Mutating a nanobody against the bacterial ribonuclease VapC

Target sequence: MTRVVVDTSAWSLALRRRRPQPSSPIVQKLAALLGDGPPIVLLGIIVQELLQGLRSPGQFKRVLQALAPFPLLEPTREDYIEAARLRNTCAANGIQAGTIDCLIATLCLRRDCLLLTADADFEAIARHTPLRLL

Starting nanobody, numbered sequentially along the chain: QVQLQESGGGSVQAGGSLRLSCVASGSFIEFFTYDWYRQAPGKQRELVAGIDFNGDTKYGDFVKGRFTISRDNAKNTVYLQMDSLKPEDTAVYYCAAGLRNRYRPSDDYWGHGTQVTVSS

All structures and outcomes here are computational: a prediction, not an assay, decides each answer.

1. Is R102S affinity-enhancing, affinity-reducing or affinity-neutral? Prediction: Affinity-neutral, so the starting design remains the incumbent. Arg102, in the binder's CDR3 loop, only grazes target Glu123 and Leu133, and serine makes no lasting contact, so there is probably little to lose. Binder Tyr103 also gives up its hydrogen bond to target Glu123, which suggests that this bond is dispensable.

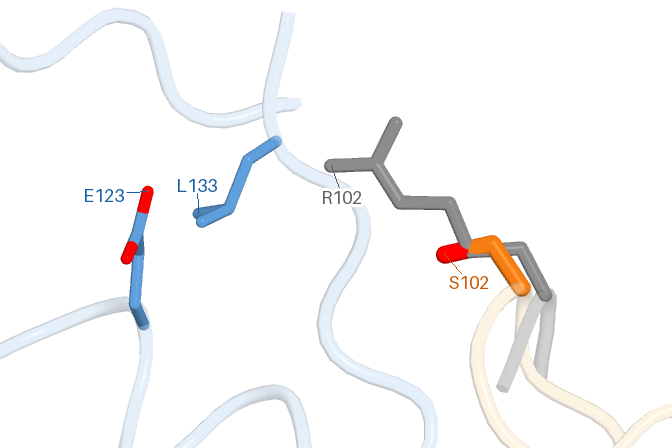
R102S is shown with target Glu123 and Leu133, with the old side chain in gray, the new one in orange and target residues in blue. Each close-up shows one of several predicted models, with close polar atoms joined by dashes; the text follows the consensus of the predictions, so the two can differ.

2. Does N101T leave the nanobody binding better or worse than the incumbent? Prediction: Worse, and the mutation is dropped. Asn101 in CDR3 hydrogen-bonds to the target backbone at Ala126 and Thr129, whereas threonine merely brushes those residues and Pro130. Threonine is polar too, but its short, branched side chain probably cannot reach where the amide does.

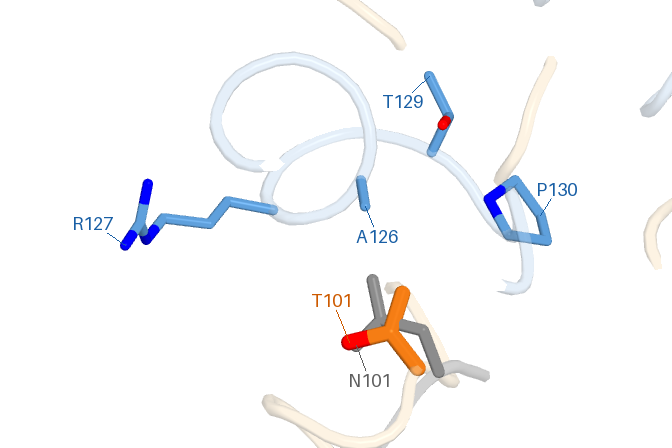
N101T is shown with target Ala126, Arg127, Thr129 and Pro130.

3. Is the Y103R candidate a stronger or weaker binder than the incumbent? Prediction: Weaker, so the incumbent stays. Tyr103 in CDR3 lies against Ala126 and Arg127 on a target helix and hydrogen-bonds to Glu123. Arginine could in principle pair with that glutamate, but in the model it only skims target Leu133, leaving the ring's contacts unreplaced.

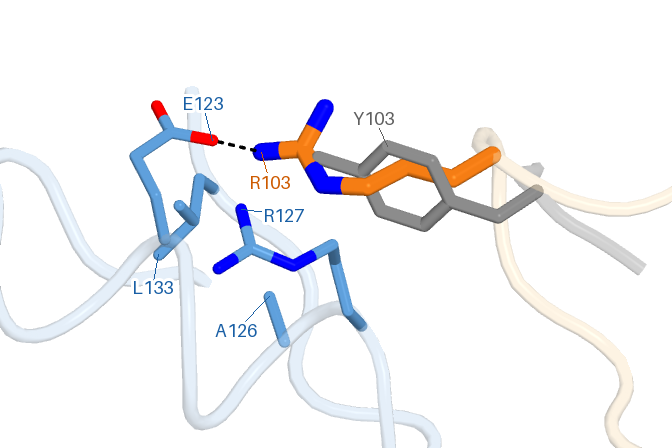
Y103R is shown with target Glu123, Ala126, Arg127 and Leu133.

4. If Y103G is made, does binding suffer? Prediction: Yes, it suffers, and the binder keeps Tyr103. Glycine has no side chain to take over the contacts with target Glu123, Ala126 and Arg127. Binder Asn101 also loses its hydrogen bonds to the backbone of target Ala126 and Thr129, so the tyrosine may help hold this stretch of CDR3 in place.

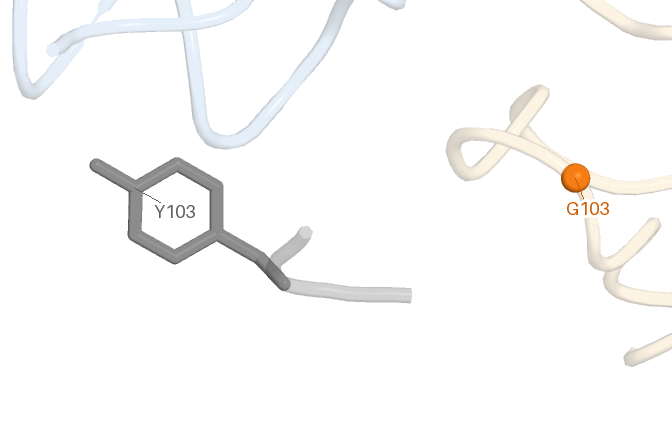
Y103G is shown with the old binder laid onto the new pose and no target residue near enough to draw.

5. True or false: compared with the incumbent, F31V with F53W changes binding very little? Prediction: False; binding deteriorates greatly, and neither mutation is kept. In the incumbent, Phe31 in CDR1 nestles among target Leu86, Leu109, Thr129 and Pro130, while Phe53 in CDR2 shares Leu109 and Pro130. The candidate cannot be placed reliably on the target, so its contacts are unknown. Shrinking one side chain while enlarging the other may spoil the fit to this largely hydrophobic patch, but neither mutation can be blamed alone.

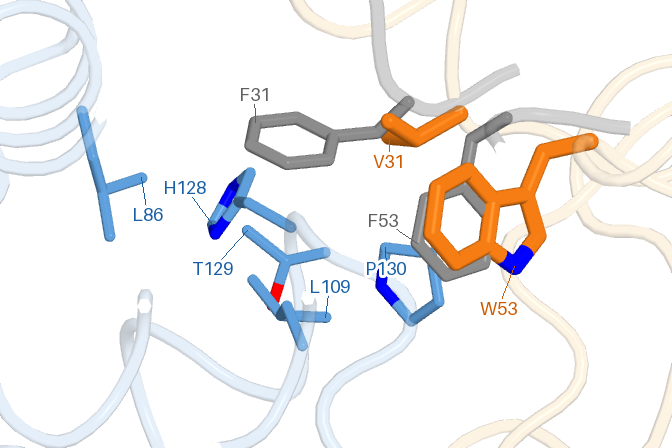
F31V and F53W are shown with target Leu86, Leu109, His128, Thr129 and Pro130.

6. Is E30R with F53Y harmful or helpful to the complex? Prediction: Helpful, and this candidate becomes the incumbent. Glu30 in CDR1 has only a glancing contact with target Thr89. Arg30 forms a salt bridge with target Glu82 and rests against target Arg85, despite their like charges. Binder Tyr53 preserves the ring packing against target Leu109 and Pro130 and adds a hydrogen bond to the Leu109 backbone, as does the neighbouring binder Asn54. Both mutations bring plausible polar gains, though this candidate cannot separate their shares.

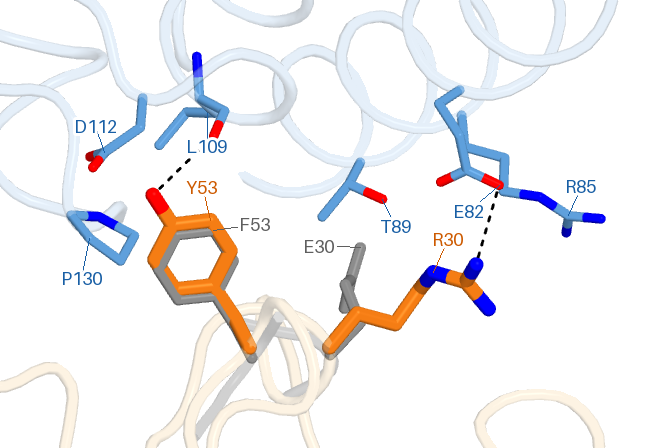
E30R and F53Y are shown with target Glu82, Arg85, Thr89, Leu109, Asp112 and Pro130.

7. Is L99Y affinity-enhancing, affinity-reducing or affinity-neutral? Prediction: Strongly affinity-reducing, so the incumbent stands. Leucine and tyrosine at this CDR3 position both sit against target His128 and Thr129. The losses appear elsewhere: binder Tyr53 no longer bonds to the backbone of target Leu109 or packs against Pro130. The larger ring may shift how the nanobody sits, at the expense of another loop.

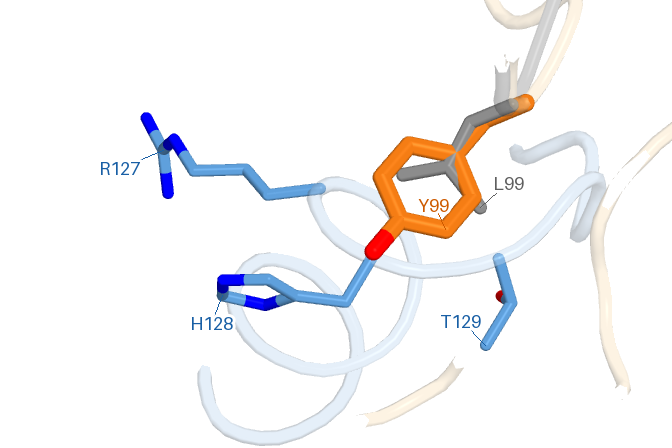
L99Y is shown with target Arg127, His128 and Thr129.

8. Does R30N leave the nanobody binding better or worse than the incumbent? Prediction: Worse, and the binder retains Arg30. Asparagine finds no stable partner, giving up both the salt bridge to target Glu82 and the packing against Arg85. Those contacts appear to be worth more than any relief from separating two positive charges.

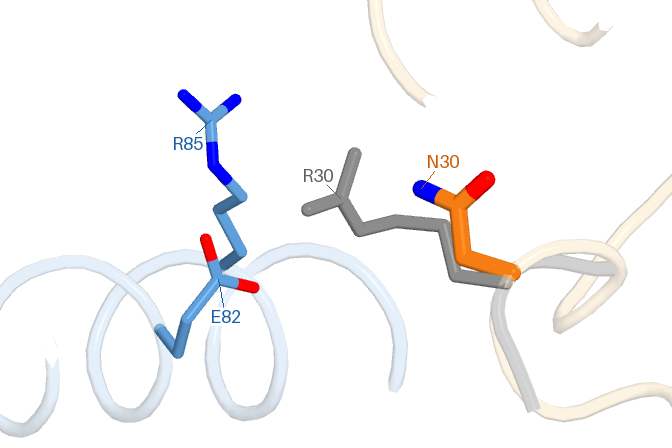
R30N is shown with target Glu82 and Arg85.

9. Is the R30F candidate a stronger or weaker binder than the incumbent? Prediction: Much weaker, and it is set aside. Phenylalanine cannot form arginine's salt bridge and only brushes target Glu82. Binder Tyr53 also loses its bond to the target's Leu109 backbone and its contact with Pro130. A nonpolar ring seems ill suited to this charged spot, and the disturbance in CDR2 may explain why it costs more than asparagine.

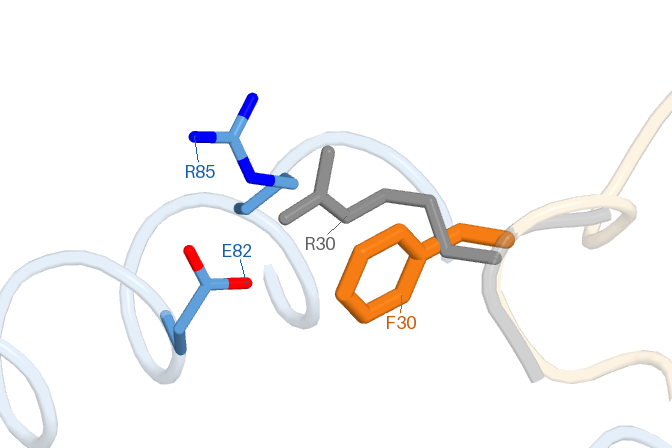
R30F is shown with target Glu82 and Arg85.

10. If F28Q and N54A are made together, does binding suffer? Prediction: Yes, severely, and the incumbent is unchanged. Phe28 in CDR1 normally fits against target Thr89, Cys90, Asn93, Ile95 and His128, and Asn54 in CDR2 bonds to the backbone of target Leu109. No trustworthy arrangement emerges for the new complex. Removing such a well-surrounded ring is plausibly costly, but the asparagine's amide goes at the same time, so the cause stays open.

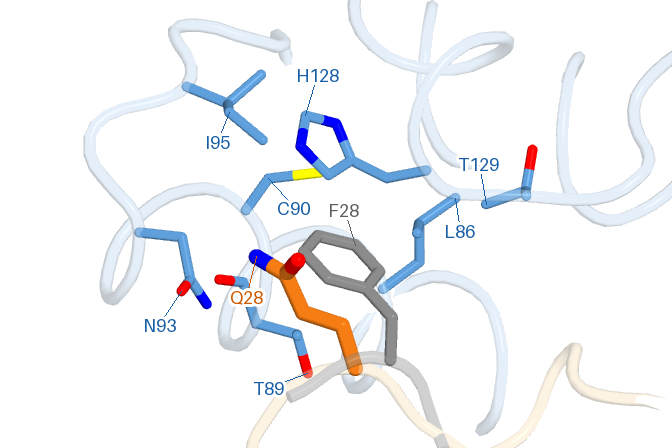
F28Q is shown on the candidate laid onto the earlier design's pose, with target Leu86, Thr89, Cys90, Asn93, Ile95, His128 and Thr129.

11. True or false: compared with the incumbent, F31Y changes binding very little? Prediction: False; binding improves, making this candidate the incumbent. Tyr31 in CDR1 meets the same target residues as phenylalanine does: Leu86, Leu109, Thr129 and Pro130. The aromatic packing survives, but the added hydroxyl shows no new hydrogen bond to the target, so the contacts do not explain the gain.

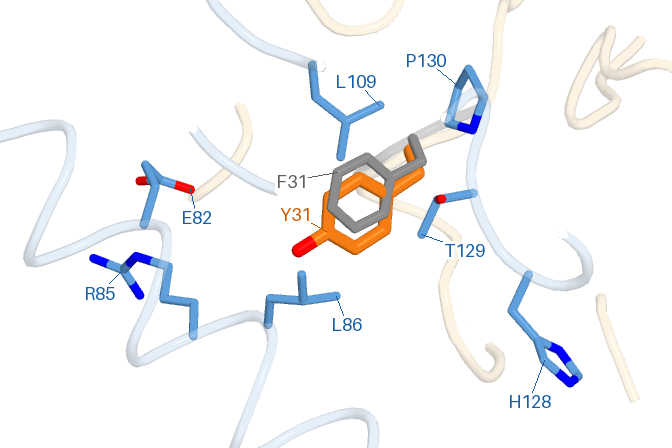
F31Y is shown with target Glu82, Arg85, Leu86, Leu109, His128, Thr129 and Pro130.

12. Is N101S harmful or helpful to the complex? Prediction: Harmful, so the binder keeps Asn101. In the present incumbent, this residue hydrogen-bonds to the target backbone at Ala126, Arg127 and Thr129. Serine manages only faint contact with target Thr129 and Pro130. As with threonine, a short hydroxyl side chain seems a poor substitute for an amide with separate donor and acceptor groups.

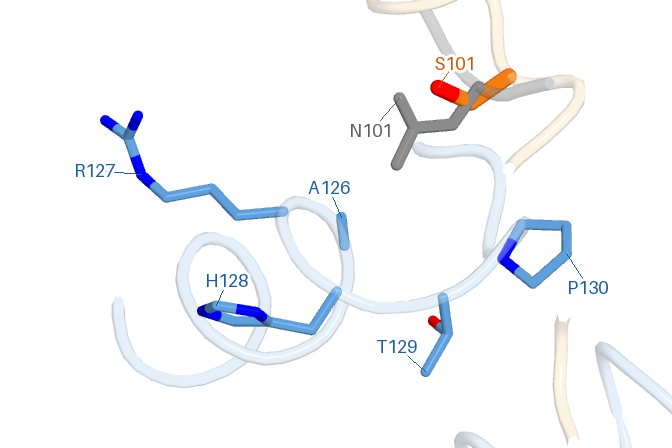
N101S is shown with target Ala126, Arg127, His128, Thr129 and Pro130.

13. Is L99Y with Y103Q affinity-enhancing, affinity-reducing or affinity-neutral? Prediction: Affinity-reducing, and both are discarded. Binder Tyr99 adds target Arg127 and Pro130 to leucine's contacts, while Gln103 leaves the target helix to lie against Arg132 and bond to the Leu133 backbone. Binder Asn101 now touches target Arg132, and binder Arg102 forms a salt bridge with target Asp112, though close to the like-charged Arg132. However, Asn101 loses its bonds to target Ala126 and Arg127, and binder Tyr31 parts from target Pro130. The new contacts apparently fail to repay those they displace.

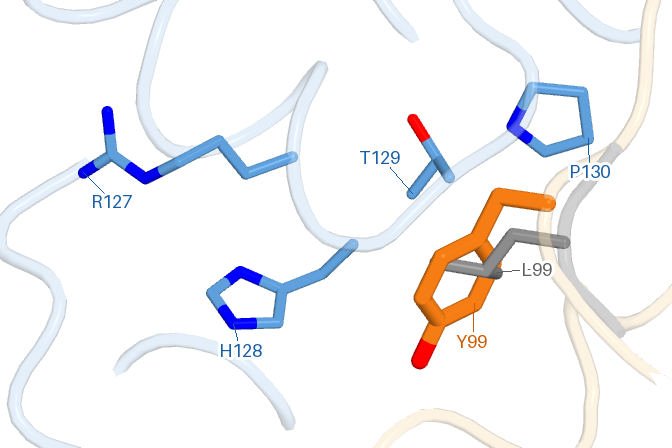
L99Y is shown with target Arg127, His128, Thr129 and Pro130.

14. Does R30T with Y53W leave the nanobody binding better or worse than the incumbent? Prediction: Worse, so the incumbent holds. Binder Thr30 keeps neither of arginine's contacts with target Glu82 and Arg85. Binder Trp53 covers target Leu109, Arg110 and Pro130, but the hydrogen bonds from binder positions 53 and 54 to the Leu109 backbone disappear. Broader packing seems not to offset the combined polar losses.

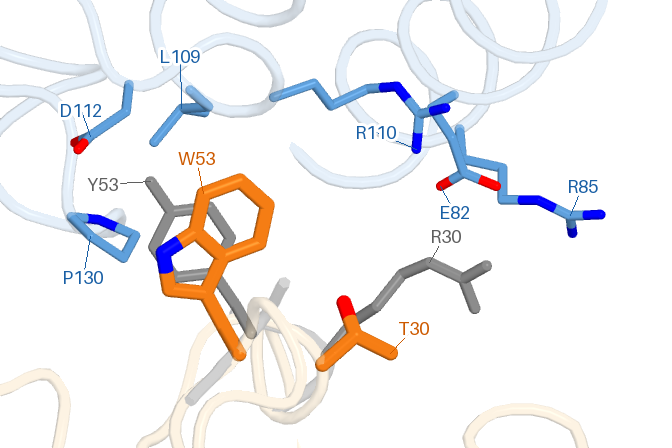
R30T and Y53W are shown with target Glu82, Arg85, Leu109, Arg110, Asp112 and Pro130.

15. Is the candidate carrying R30K and Y103H a stronger or weaker binder than the incumbent? Prediction: Far weaker, and neither mutation is adopted. Binder Lys30 retains the salt bridge to target Glu82 and stays near the positive Arg85, but no longer packs against it. Binder His103 loses tyrosine's hold on target Glu123, Ala126 and Arg127. Bonds to the target backbone also vanish, from binder Asn54 to Leu109 and from binder Asn101 to Ala126 and Arg127. Conserving a charge and a ring appears insufficient, although the two effects cannot be separated.

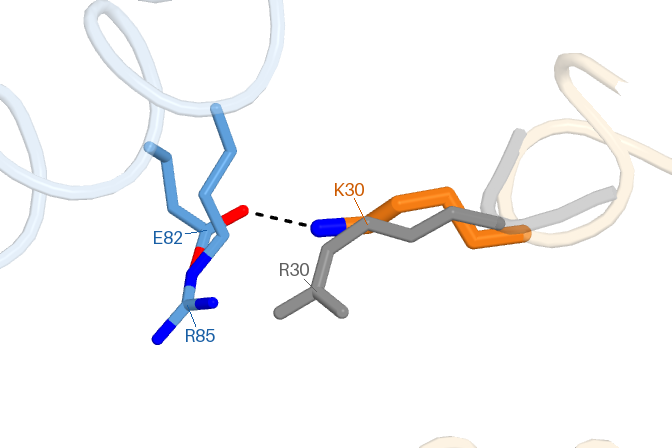
R30K is shown with target Glu82 and Arg85.

The best design overall is candidate 11, carrying E30R, F31Y and F53Y. It is predicted to bind far better than the starting nanobody, with a confidently modelled interface.

Final sequence: QVQLQESGGGSVQAGGSLRLSCVASGSFIRYFTYDWYRQAPGKQRELVAGIDYNGDTKYGDFVKGRFTISRDNAKNTVYLQMDSLKPEDTAVYYCAAGLRNRYRPSDDYWGHGTQVTVSS

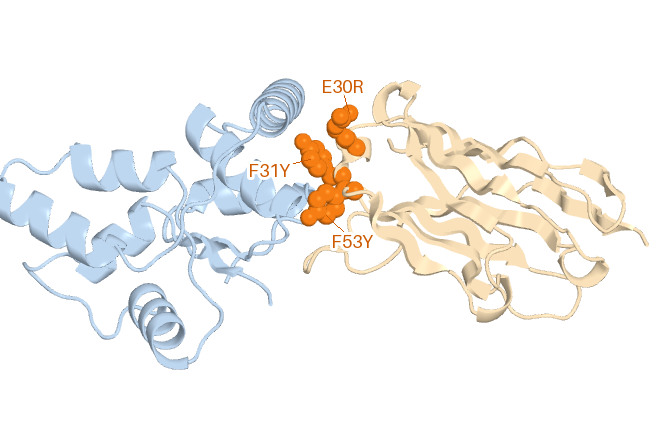
The whole final complex is shown with the target in pale blue, the binder in pale orange and the side chains that differ from the start as orange spheres.

Against VapC, the predictions favor aromatic packing supported by well-placed polar groups. Binder Phe28 occupies the surface around target Cys90, Ile95 and His128, while Tyr31 and Tyr53 share the patch at target Leu109 and Pro130. At binder position 30 they favor arginine, whose length and positive charge let it pair with target Glu82 while lying against Arg85. Hydrogen bonds to the target backbone come from binder Tyr53 and Asn54 at Leu109, and from Asn101 at Ala126, Arg127 and Thr129. In CDR3, leucine is preferred at 99, asparagine at 101 and tyrosine at 103, where packing seems to matter more than the bond to target Glu123. Binder position 102 tolerates serine, and the bond from binder Ser27 to target Asn93 is untested.

The predictions argue against short hydroxyl side chains at binder position 101, tyrosine at 99, arginine or glycine at 103, and asparagine or phenylalanine at 30. They also caution against removing the ring at 28 or 31 and placing tryptophan at 53, though that evidence comes only from paired mutations.